# Antibody Fv design against a TipAS antibiotic-recognition domain-containing protein

The starting design was an antibody Fv modelled against a TipAS antibiotic-recognition domain-containing protein from Terrisporobacter petrolearius. The target sequence may be only one domain of that protein. All structures and binding effects described here were computed, and none was measured.

Target sequence: MLEECNSIFQELTDNMGSGAESQVIQELLIKWHQSLQYFYEPSLEVLRGLGKIYSYDPEFRKVFEAIDPELPNFPQSSINCYVDELEMRWLESQYEVLQE

Starting design: VH: EVQLVESGAEVKKPGASVKVSCKASGYISRVAIMHWVRQAPGQRLEWMGWILFGFGDTKYSQKFQDRVTITRDTSASTAYMELSSLRSEDTAIYYCARALDPDNPFNPFAHIHVLAYWGQGTLVTVSS VL: QSALTQPASVSGSPGQSITISCTGTSSFNLDKKPVSWFQQHPGKAPKLMLYDVSKRPSGVSSRFSGSKSGNTASLTISGLQAEDEADYYCSSDAGSGRVVFGGGTKLTVL

Folding the sequences together gives this model.
Amino acid sequence: MLEECNSIFQELTDNMGSGAESQVIQELLIKWHQSLQYFYEPSLEVLRGLGKIYSYDPEFRKVFEAIDPELPNFPQSSINCYVDELEMRWLESQYEVLQE
Amino acid sequence: EVQLVESGAEVKKPGASVKVSCKASGYISRVAIMHWVRQAPGQRLEWMGWILFGFGDTKYSQKFQDRVTITRDTSASTAYMELSSLRSEDTAIYYCARALDPDNPFNPFAHIHVLAYWGQGTLVTVSS
Amino acid sequence: QSALTQPASVSGSPGQSITISCTGTSSFNLDKKPVSWFQQHPGKAPKLMLYDVSKRPSGVSSRFSGSKSGNTASLTISGLQAEDEADYYCSSDAGSGRVVFGGGTKLTVL
């Protein structure tokens, strides 16, 4: 579980050239989200907040800067894209329910 | 080193409320998790709940959820536990505790259950 | 009633090894769950001795070790010393972000 999260973020750095909205990045973020849900299911607002923390909080930022100085803003961008998609799927499911 | 300092002992009457504070030394991460645990005289530890410090999200024990409120003041590095409608059986020592920082900072909830640093405890006495 | 069962007391002599158990119920299985152990001396706050079943925090003696087999976790104290006399609690993930403590075990060093 802890090793899985480290591997996931290393894979994010390896694939950041594909872009924040890319399928490879979004599939990695699904795995990240599942790893968080193991103990506690965070709200979508917490997920967005984690993205912001990873990019801007000094303690987390230094972890990303140690990997790649160009990486710090990518976590926020990619997680926001992920959460936007989750919100869109939720809205679409509510629209389908309402039309029945 | 993480140190947690709780507010002083309280004496309350039944039906009142009590609010205990827990101040952390130094920087406290937005993803830090602060627990509250109580222990009545001669009794076991009882988990009451936690707060995700930077976001304010809480989780409460089912036993206490109707009477406990956990809050925080991020600028003061302080968490609070308020217990309402006090009864004599609420006489106990109330501890705050901080979860262990995770080995992997990208999963801040990996050690949510690991209460690594404890305050000194606050005695709350409820008597008429 | 607690989801984690501990013996009410255990005892041992200086220099011996003792083991304190923590067992889930039929409806609460410790297999694949994390386990923490706490030591509490009278009048003091609990101290984390082990987490994630067997990991020791910095400053905790290697005389304290932990294991888990199926639905039972164990704390073993080797080379028992007088200062080990205390109450010991296990805890685990109770699901949905909640925490549960065992009922506690009083260790007496004779």
């Amino acid at each position: 579980m802890l090793e899985e999260c480290n591997s996931i973020f290393q894979e994010l750095t390896d694939n950041m050239g594909s872009g924040a909205e890319s399928q490879v990045i979004q599939e990695l973020l699904i795995k990240w989200h599942q790893s968080l849900q193991y103990f506690y299911e965070p709200s979508l607002e917490v997920l967005r907040g984690l993205g912001k923390i990873y990019s801007y909080d000094p303690e987390f930022r230094k972890v990303f800067e140690a990997i790649d100085p160009e990486l710090p803003n990518f976590p926020q961008s990619s997680i926001n894209c992920y959460v936007d998609e989750l919100e869109m799927r939720w809205l679409e499911s509510q629209y389908e329910v309402l039309q029945e | 080193e993480v140190q947690l300092v709780e507010s002083g002992a309280e004496v309350k009457k039944p039906g009142a409320s009590v609010k205990v504070s827990c101040k952390a030394s130094g920087y406290i991460s937005r993803v830090a998790i602060m627990h509250w645990v109580r222990q009545a005289p001669g009794q076991r530890l009882e988990w009451m709940g936690w707060i995700l410090f930077g976001f304010g999200d809480t989780k409460y024990s089912q036993k206490f959820q109707d009477r406990v409120t956990i809050t925080r003041d991020t600028s003061a590095s302080t968490a609070y536990m308020e217990l309402s409608s006090l009864r004599s059986e609420d006489t106990a020592i109330y501890y705050c505790a901080r979860a262990l920082d995770p080995d992997n900072p990208f999963n801040p909830f990996a050690h949510i259950h690991v209460l690594a640093y404890w305050g000194q405890g606050t005695l709350v006495t409820v008597s008429s | 009633q607690s989801a984690l069962t501990q013996p009410a007391s255990v005892s041992g002599s200086p220099g011996q090894s003792i083991t304190i158990s923590c067992t889930g119920t039929s409806s609460f299985n410790l297999d694949k769950k994390p386990v923490s152990w706490f030591q509490q001396h009278p009048g003091k706050a609990p101290k984390l001795m082990l987490y994630d079943v067997s990991k020791r925090p910095s400053g905790v003696s290697s005389r304290f070790s932990g294991s888990k087999s199926g639905n039972t976790a164990s704390l073993t104290i080797s080379g028992l010393q007088a200062e080990d006399e205390a109450d010991y609690y296990c805890s685990s993930d109770a699901g949905s972000g909640r925490v549960v403590f065992g009922g506690g075990t009083k260790l007496t060093v004779l």

Residues are numbered sequentially along each chain, with no antibody numbering scheme. Antibody residues are marked heavy or light.

The Fv sat with its CDR-H3 loop against a largely hydrophobic, helical surface. Heavy Phe106 lay among target Phe9, Tyr54, Val63 and Phe64, and its backbone hydrogen-bonded to target Trp32 and Tyr54. Heavy Pro108 and Phe109 covered target Leu50, Leu36, Tyr40 and Pro42. From CDR-H2, heavy Leu52 and Phe55 rested on the helix around target Val46, while heavy Trp50, Asp57 and Lys59 met target Tyr40. The light chain made a smaller contribution, centred on target Phe39.

Trial 1. A quick pass on light Lys32 to Glu predicted no real change in binding. This CDR-L1 lysine had only grazed target Tyr38. The glutamate formed a backbone-mediated hydrogen bond with that residue, and heavy Phe109 picked up target Val46. Reversing the charge made little difference, which suggested that charge mattered little at this edge of the site. The starting design remained the current lead.

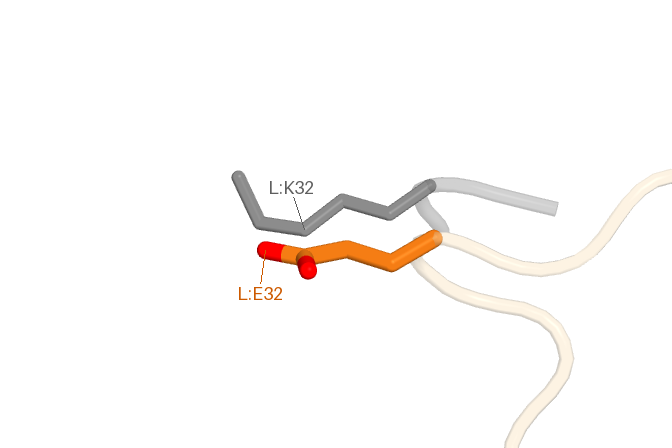
Light Lys32 to Glu, with the old side chain gray and the new one orange; target residues, blue in these close-ups, are too distant to be drawn here. Only one of the repeated predictions is pictured each time, with dashes for its possible hydrogen bonds; the text follows the consensus of the predictions, so the two can differ.

Trial 2. Judged against the current lead, heavy Asp57 to Pro together with light Gly97 to Arg conferred greatly diminished predicted binding. Heavy Asp57 in CDR-H2 had hydrogen-bonded to target Tyr40, and light Gly97 in CDR-L3 had made a backbone-to-backbone hydrogen bond with target Phe39. The variant could not be placed reliably on the target, so its contacts were unknown. Proline cannot reproduce aspartate's side-chain bond, and arginine may not fit where glycine allows a close backbone approach. Either mutation could have been responsible, and both were dropped.

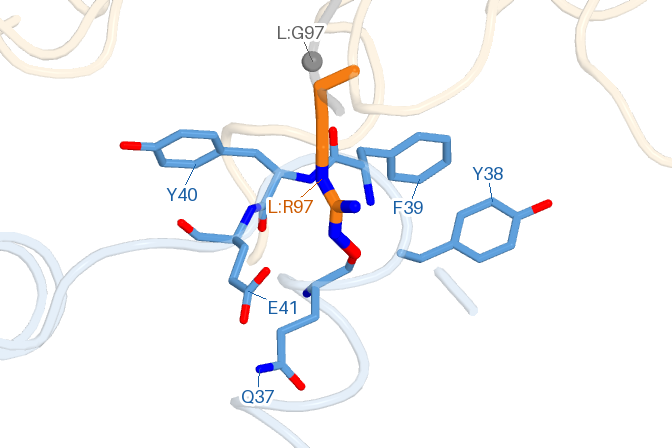
Light Gly97 to Arg, shown with target residues Gln37 through Glu41.

Trial 3. As a result of heavy Ala110 to Trp, computed affinity was neither gained nor lost. The CDR-H3 alanine had been in marginal contact with target Phe39, whereas the tryptophan lay against both target Tyr38 and Phe39. Heavy Phe109 also reached target Val46. There was evidently room for a large ring, but the added contact brought no clear benefit and the mutation was not kept.

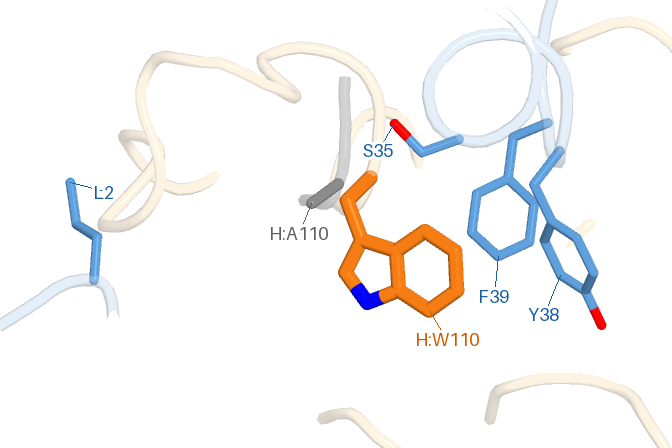
Heavy Ala110 to Trp, shown with target Leu2, Ser35, Tyr38 and Phe39.

Trial 4. On a quick pass, light Ser96 to Arg looked binding-neutral in the model. Serine and arginine alike only brushed target Phe39 from CDR-L3, and elsewhere heavy Asn104 lost contact with target Leu2. The long, charged side chain found no partner on the target and probably remained in solvent. The current lead was unchanged.

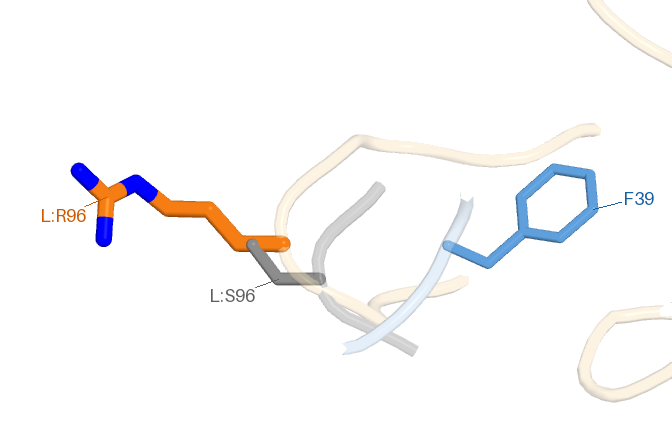
Light Ser96 to Arg, shown with target Phe39.

Trial 5. Against the current lead, heavy Asn104 to Leu conferred no change in predicted binding. The CDR-H3 asparagine had rested on target Leu2 and Cys5, and the leucine rested on target Leu2 and Asn6. Meanwhile heavy Ile112, heavy His113 and light Pro34 all lost their packing against target Phe39. A more hydrophobic residue near the target's N-terminus offered no net advantage, and it was set aside.

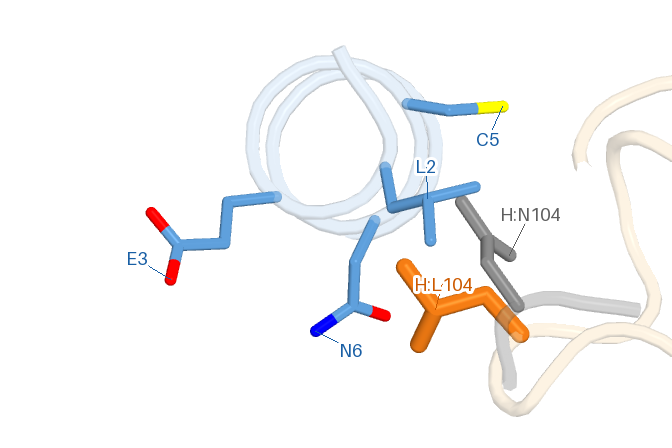
Heavy Asn104 to Leu, shown with target Leu2, Glu3, Cys5 and Asn6.

Trial 6. As a result of heavy Gly54 to Tyr, predicted affinity toward the target was gained. Neither residue held a steady contact with the target from this CDR-H2 position. The neighbouring heavy Phe55 gained target Leu50, while heavy Asn104 lost target Cys5, and heavy Ile112 and light Pro34 loosened from target Phe39. The contacts did not clearly explain the gain, although replacing a flexible glycine may have steadied the loop and seated heavy Phe55 better. This variant became the current lead.

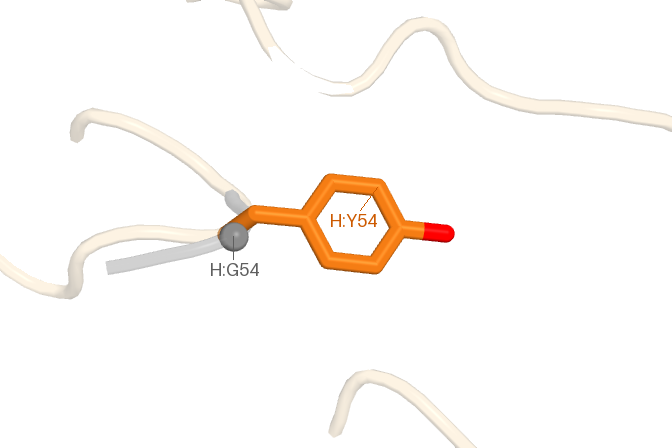
Heavy Gly54 to Tyr, with no target residue near enough to be drawn.

Trial 7. A quick pass on heavy Arg30 to Trp left predicted binding about level. In the current lead, this CDR-H1 arginine lay on target Ile53 and formed a salt bridge with target Asp57. Tryptophan gave up the salt bridge and spread over target Leu50, Ile53, Tyr54 and Phe60. Heavy Phe106 gained target Phe60, but heavy Leu52 lost target Val46 and heavy Asn104 lost a hydrogen bond to target Asn6. The new hydrophobic contact may simply have balanced these losses. The mutation was not adopted at this point.

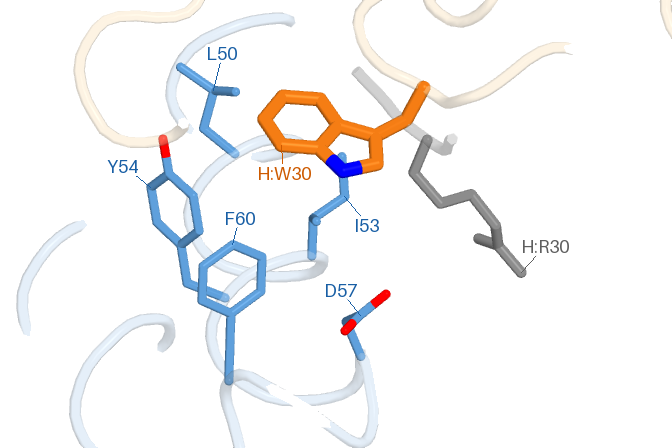
Heavy Arg30 to Trp, shown with target Leu50, Ile53, Tyr54, Asp57 and Phe60.

Trial 8. Compared with the current lead, heavy Arg30 to Ser conferred no change in modelled binding. Serine still touched target Ile53 and replaced the salt bridge to target Asp57 with a hydrogen bond. Small polar, large aromatic and positively charged residues had now performed alike here, implying that the salt bridge was dispensable. The current lead kept its arginine.

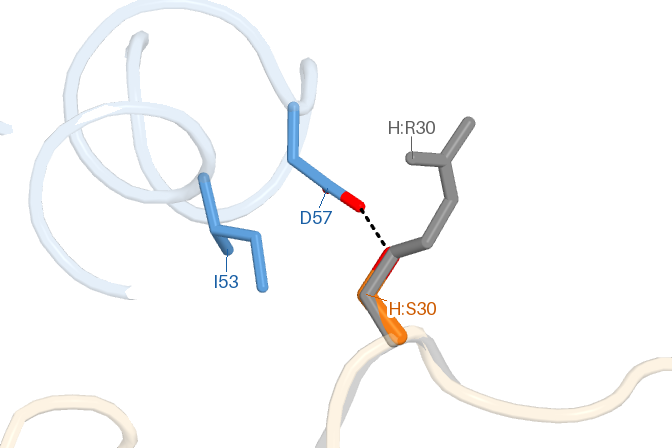
Heavy Arg30 to Ser, shown with target Ile53 and Asp57.

Trial 9. With heavy Arg30 to Ser and heavy Ile112 to Leu combined, expected affinity neither rose nor fell. The serine again contacted target Ile53 and hydrogen-bonded to target Asp57. In CDR-H3, isoleucine had skimmed target Phe39 and Tyr40, while leucine skimmed only the latter, and heavy Phe109 picked up target Phe39. Since the serine alone had been neutral, the swap between similar aliphatic residues appeared to matter little too. Neither mutation was carried forward.

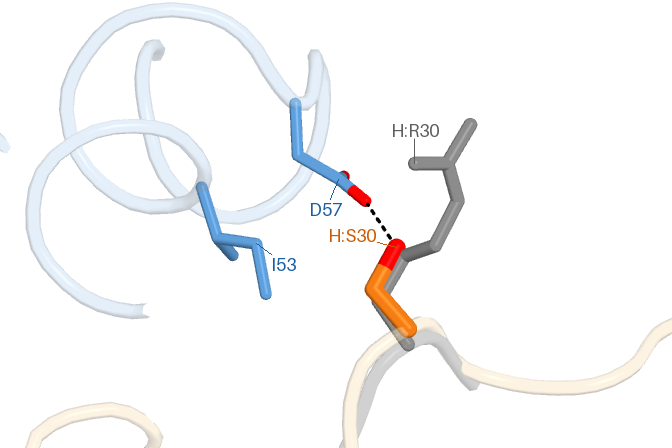
Heavy Arg30 to Ser in the double mutant, shown with target Ile53 and Asp57.

Trial 10. A quick pass on heavy Asn107 to Gly predicted essentially the same binding. The CDR-H3 asparagine had packed against target Cys5 and Leu36, which glycine scarcely reached. Next door, heavy Phe106 gained packing against target Trp32. Either the asparagine side chain contributed little or the small adjustment made up for its removal. The current lead stood.

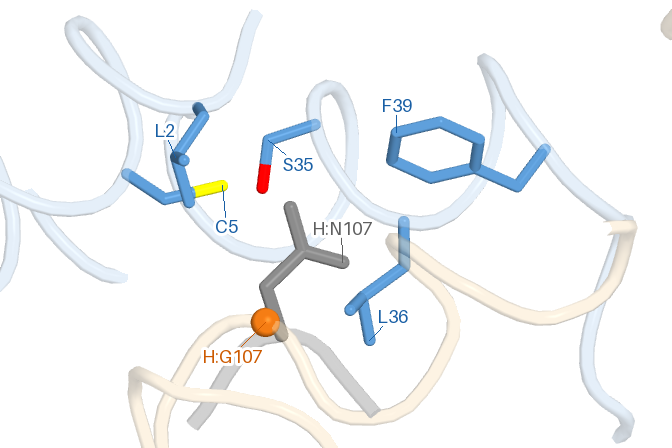
Heavy Asn107 to Gly, shown with target Leu2, Cys5, Ser35, Leu36 and Phe39.

Trial 11. Judged against the current lead, heavy Phe106 to Leu conferred no change in computed binding. Leucine kept the packing against target Phe9 and Tyr54 and the backbone hydrogen bonds to target Trp32 and Tyr54, but no longer reached target Val63 or Phe64. This suggested that a hydrophobic side chain on a well-placed backbone was sufficient, with no strict need for a ring. Phenylalanine was retained.

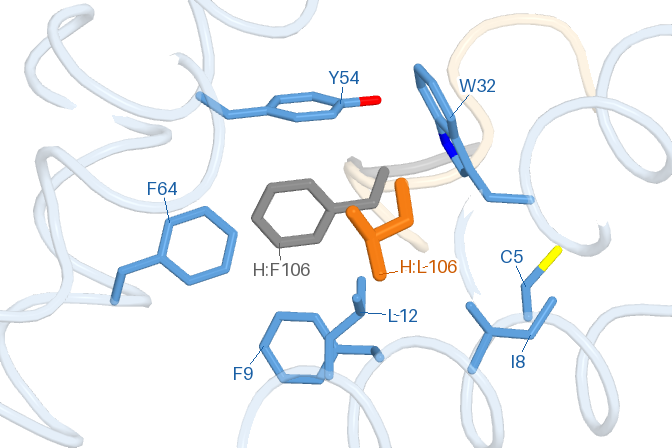
Heavy Phe106 to Leu, shown with target Cys5, Ile8, Phe9, Leu12, Trp32, Tyr54 and Phe64.

Trial 12. After heavy Ala110 to Lys, predicted affinity was neither gained nor lost. Both residues lay against target Phe39, the lysine presumably through its aliphatic stem, and light Lys32 lost a backbone hydrogen bond to target Tyr38. Together with the earlier tryptophan, this pointed to a partly exposed position that tolerated both bulk and charge. The alanine stayed.

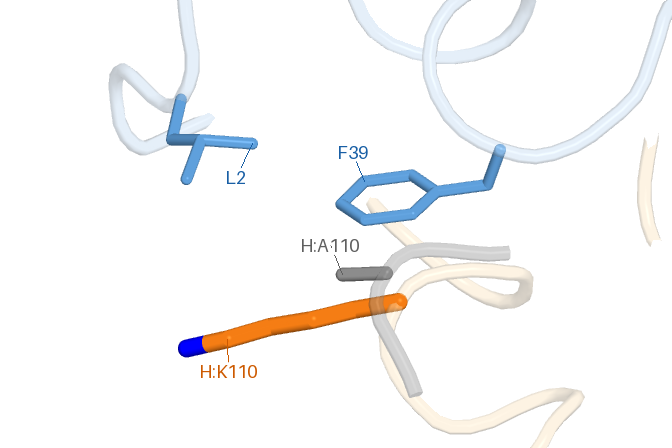
Heavy Ala110 to Lys, shown with target Leu2 and Phe39.

Trial 13. On a quick pass, heavy Phe55 to Tyr with light Ser96 to Phe was predicted to hurt binding. Heavy Phe55 had covered target Val46, Gly49, Leu50 and Ile53. The tyrosine kept the first two, but left target Leu50 and Ile53 and reached target Glu45. Light Phe96 only brushed target Phe39, as serine had, and heavy Asp57 gained packing against target Tyr40. The added hydroxyl may have drawn the ring off its hydrophobic patch, though neither mutation was tested alone. Both were discarded.

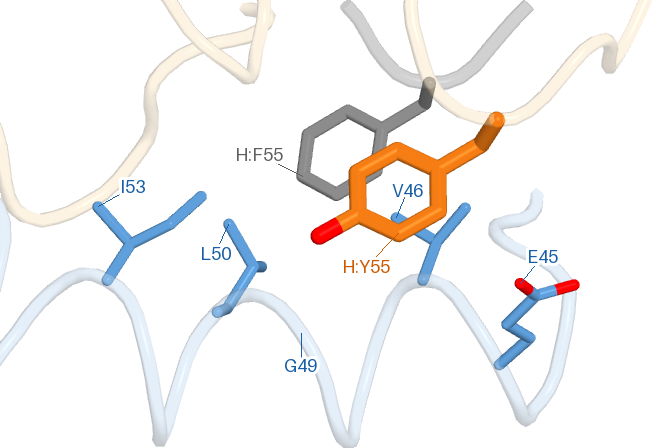
Heavy Phe55 to Tyr, shown with target Glu45, Val46, Gly49, Leu50 and Ile53.

Trial 14. Relative to the current lead, heavy Asp57 to Glu conferred improved predicted binding. The aspartate had hydrogen-bonded to target Tyr40 and Ser43. Glutamate kept those bonds, added one to the backbone of target Ser43 and packed against target Val46. Heavy Asn107 also gained target Leu2, and heavy Phe109 gained target Phe39. The extra methylene probably let the same acidic group reach further into the target loop while offering some nonpolar surface. This variant became the current lead.

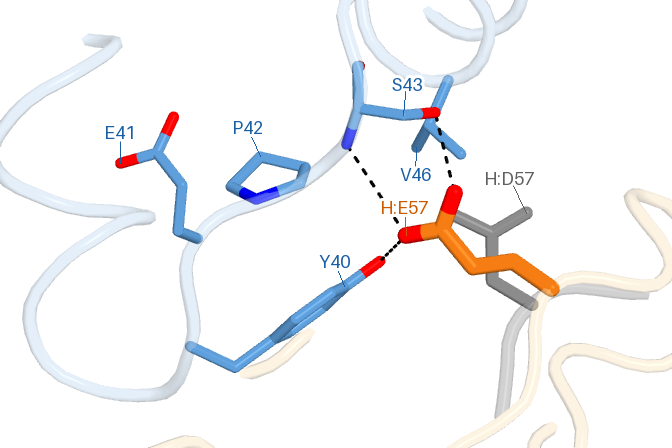
Heavy Asp57 to Glu, shown with target Tyr40, Glu41, Pro42, Ser43 and Val46.

Trial 15. As a result of heavy Leu52 to Lys, a large amount of predicted affinity was lost. The CDR-H2 leucine had sat on target Val46, whereas the lysine lay against target Tyr40 and hydrogen-bonded to it. Heavy Phe109 gained target Val46, but heavy Glu57 lost that contact along with its bonds to target Ser43. A positive charge in this hydrophobic spot was probably costly, and it may also have pulled the glutamate out of place. The mutation was rejected.

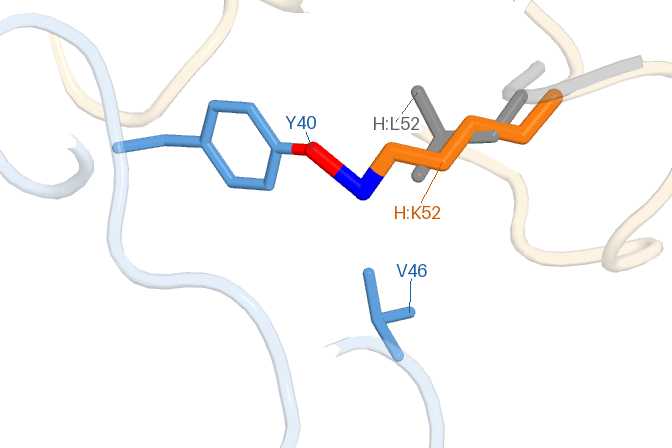
Heavy Leu52 to Lys, shown with target Tyr40 and Val46.

Trial 16. A quick pass on heavy Arg30 to Trp with light Asp93 to Leu predicted better binding. Tryptophan again traded the salt bridge with target Asp57 for packing across target Leu50, Ile53, Tyr54 and Phe60. In CDR-L3, aspartate had only grazed target Tyr38 and Phe39, while leucine settled against target Phe39, a plausible partner for a nonpolar side chain. Heavy Asn107 gained a hydrogen bond to the backbone of target Ser35, heavy Asn104 lost its bond to target Asn6, and heavy Phe109 left target Phe39. The tryptophan alone had been neutral, but that was before heavy Glu57 was present, so the gain could not be assigned to either mutation. Both were kept in the current lead.

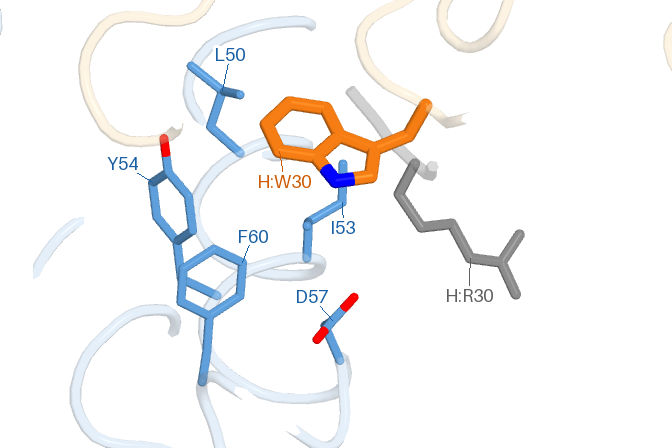
Heavy Arg30 to Trp in the double mutant, shown with target Leu50, Ile53, Tyr54, Asp57 and Phe60.

The best design overall came from trial 16 and carried heavy Arg30 to Trp, heavy Gly54 to Tyr, heavy Asp57 to Glu and light Asp93 to Leu. It was predicted to bind far better than the starting design, and its interface was modelled with confidence. In this model, heavy Tyr54 also rested on target Ile53.

Final design: VH: EVQLVESGAEVKKPGASVKVSCKASGYISWVAIMHWVRQAPGQRLEWMGWILFYFGETKYSQKFQDRVTITRDTSASTAYMELSSLRSEDTAIYYCARALDPDNPFNPFAHIHVLAYWGQGTLVTVSS VL: QSALTQPASVSGSPGQSITISCTGTSSFNLDKKPVSWFQQHPGKAPKLMLYDVSKRPSGVSSRFSGSKSGNTASLTISGLQAEDEADYYCSSLAGSGRVVFGGGTKLTVL

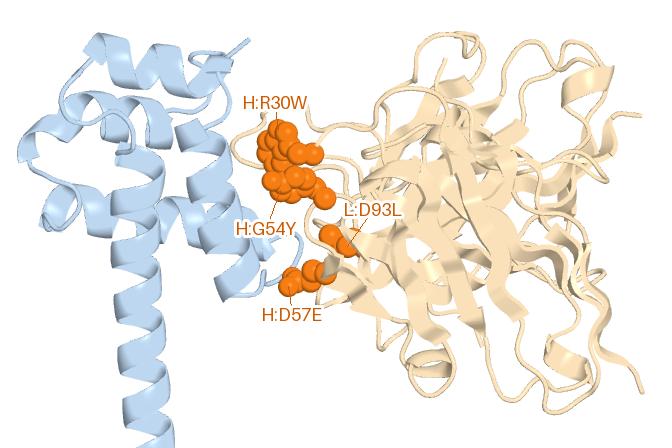
The whole final complex, with the target pale blue, the Fv pale orange and the side chains that differ from the start as orange spheres.

The predictions favored hydrophobic cover for the target surface running from Val46 through Leu50 and Ile53 to Phe60. Leucine at heavy 52 and phenylalanine at heavy 55 supplied it, joined by tryptophan at heavy 30, although that position accepted several kinds of residue. Tyrosine was preferred over glycine at heavy 54. In CDR-H3, heavy Pro108 and Phe109 covered target Leu50 and Leu36, and heavy 106 worked with either phenylalanine or leucine while its backbone bonded to the target.

At the target loop from Phe39 to Ser43, the models favored glutamate at heavy 57 for its hydrogen bonds. The best design also placed leucine at light 93 against target Phe39 and kept light Gly97 for the backbone contact. Extra bulk or charge at heavy 110, or a change of charge at light 32 or light 96, brought no predicted gain when tried alone. The clearest thing to avoid was lysine at heavy 52. The predictions also argued against heavy Pro57 with light Arg97 and against heavy Tyr55 with light Phe96, each tested only as a pair.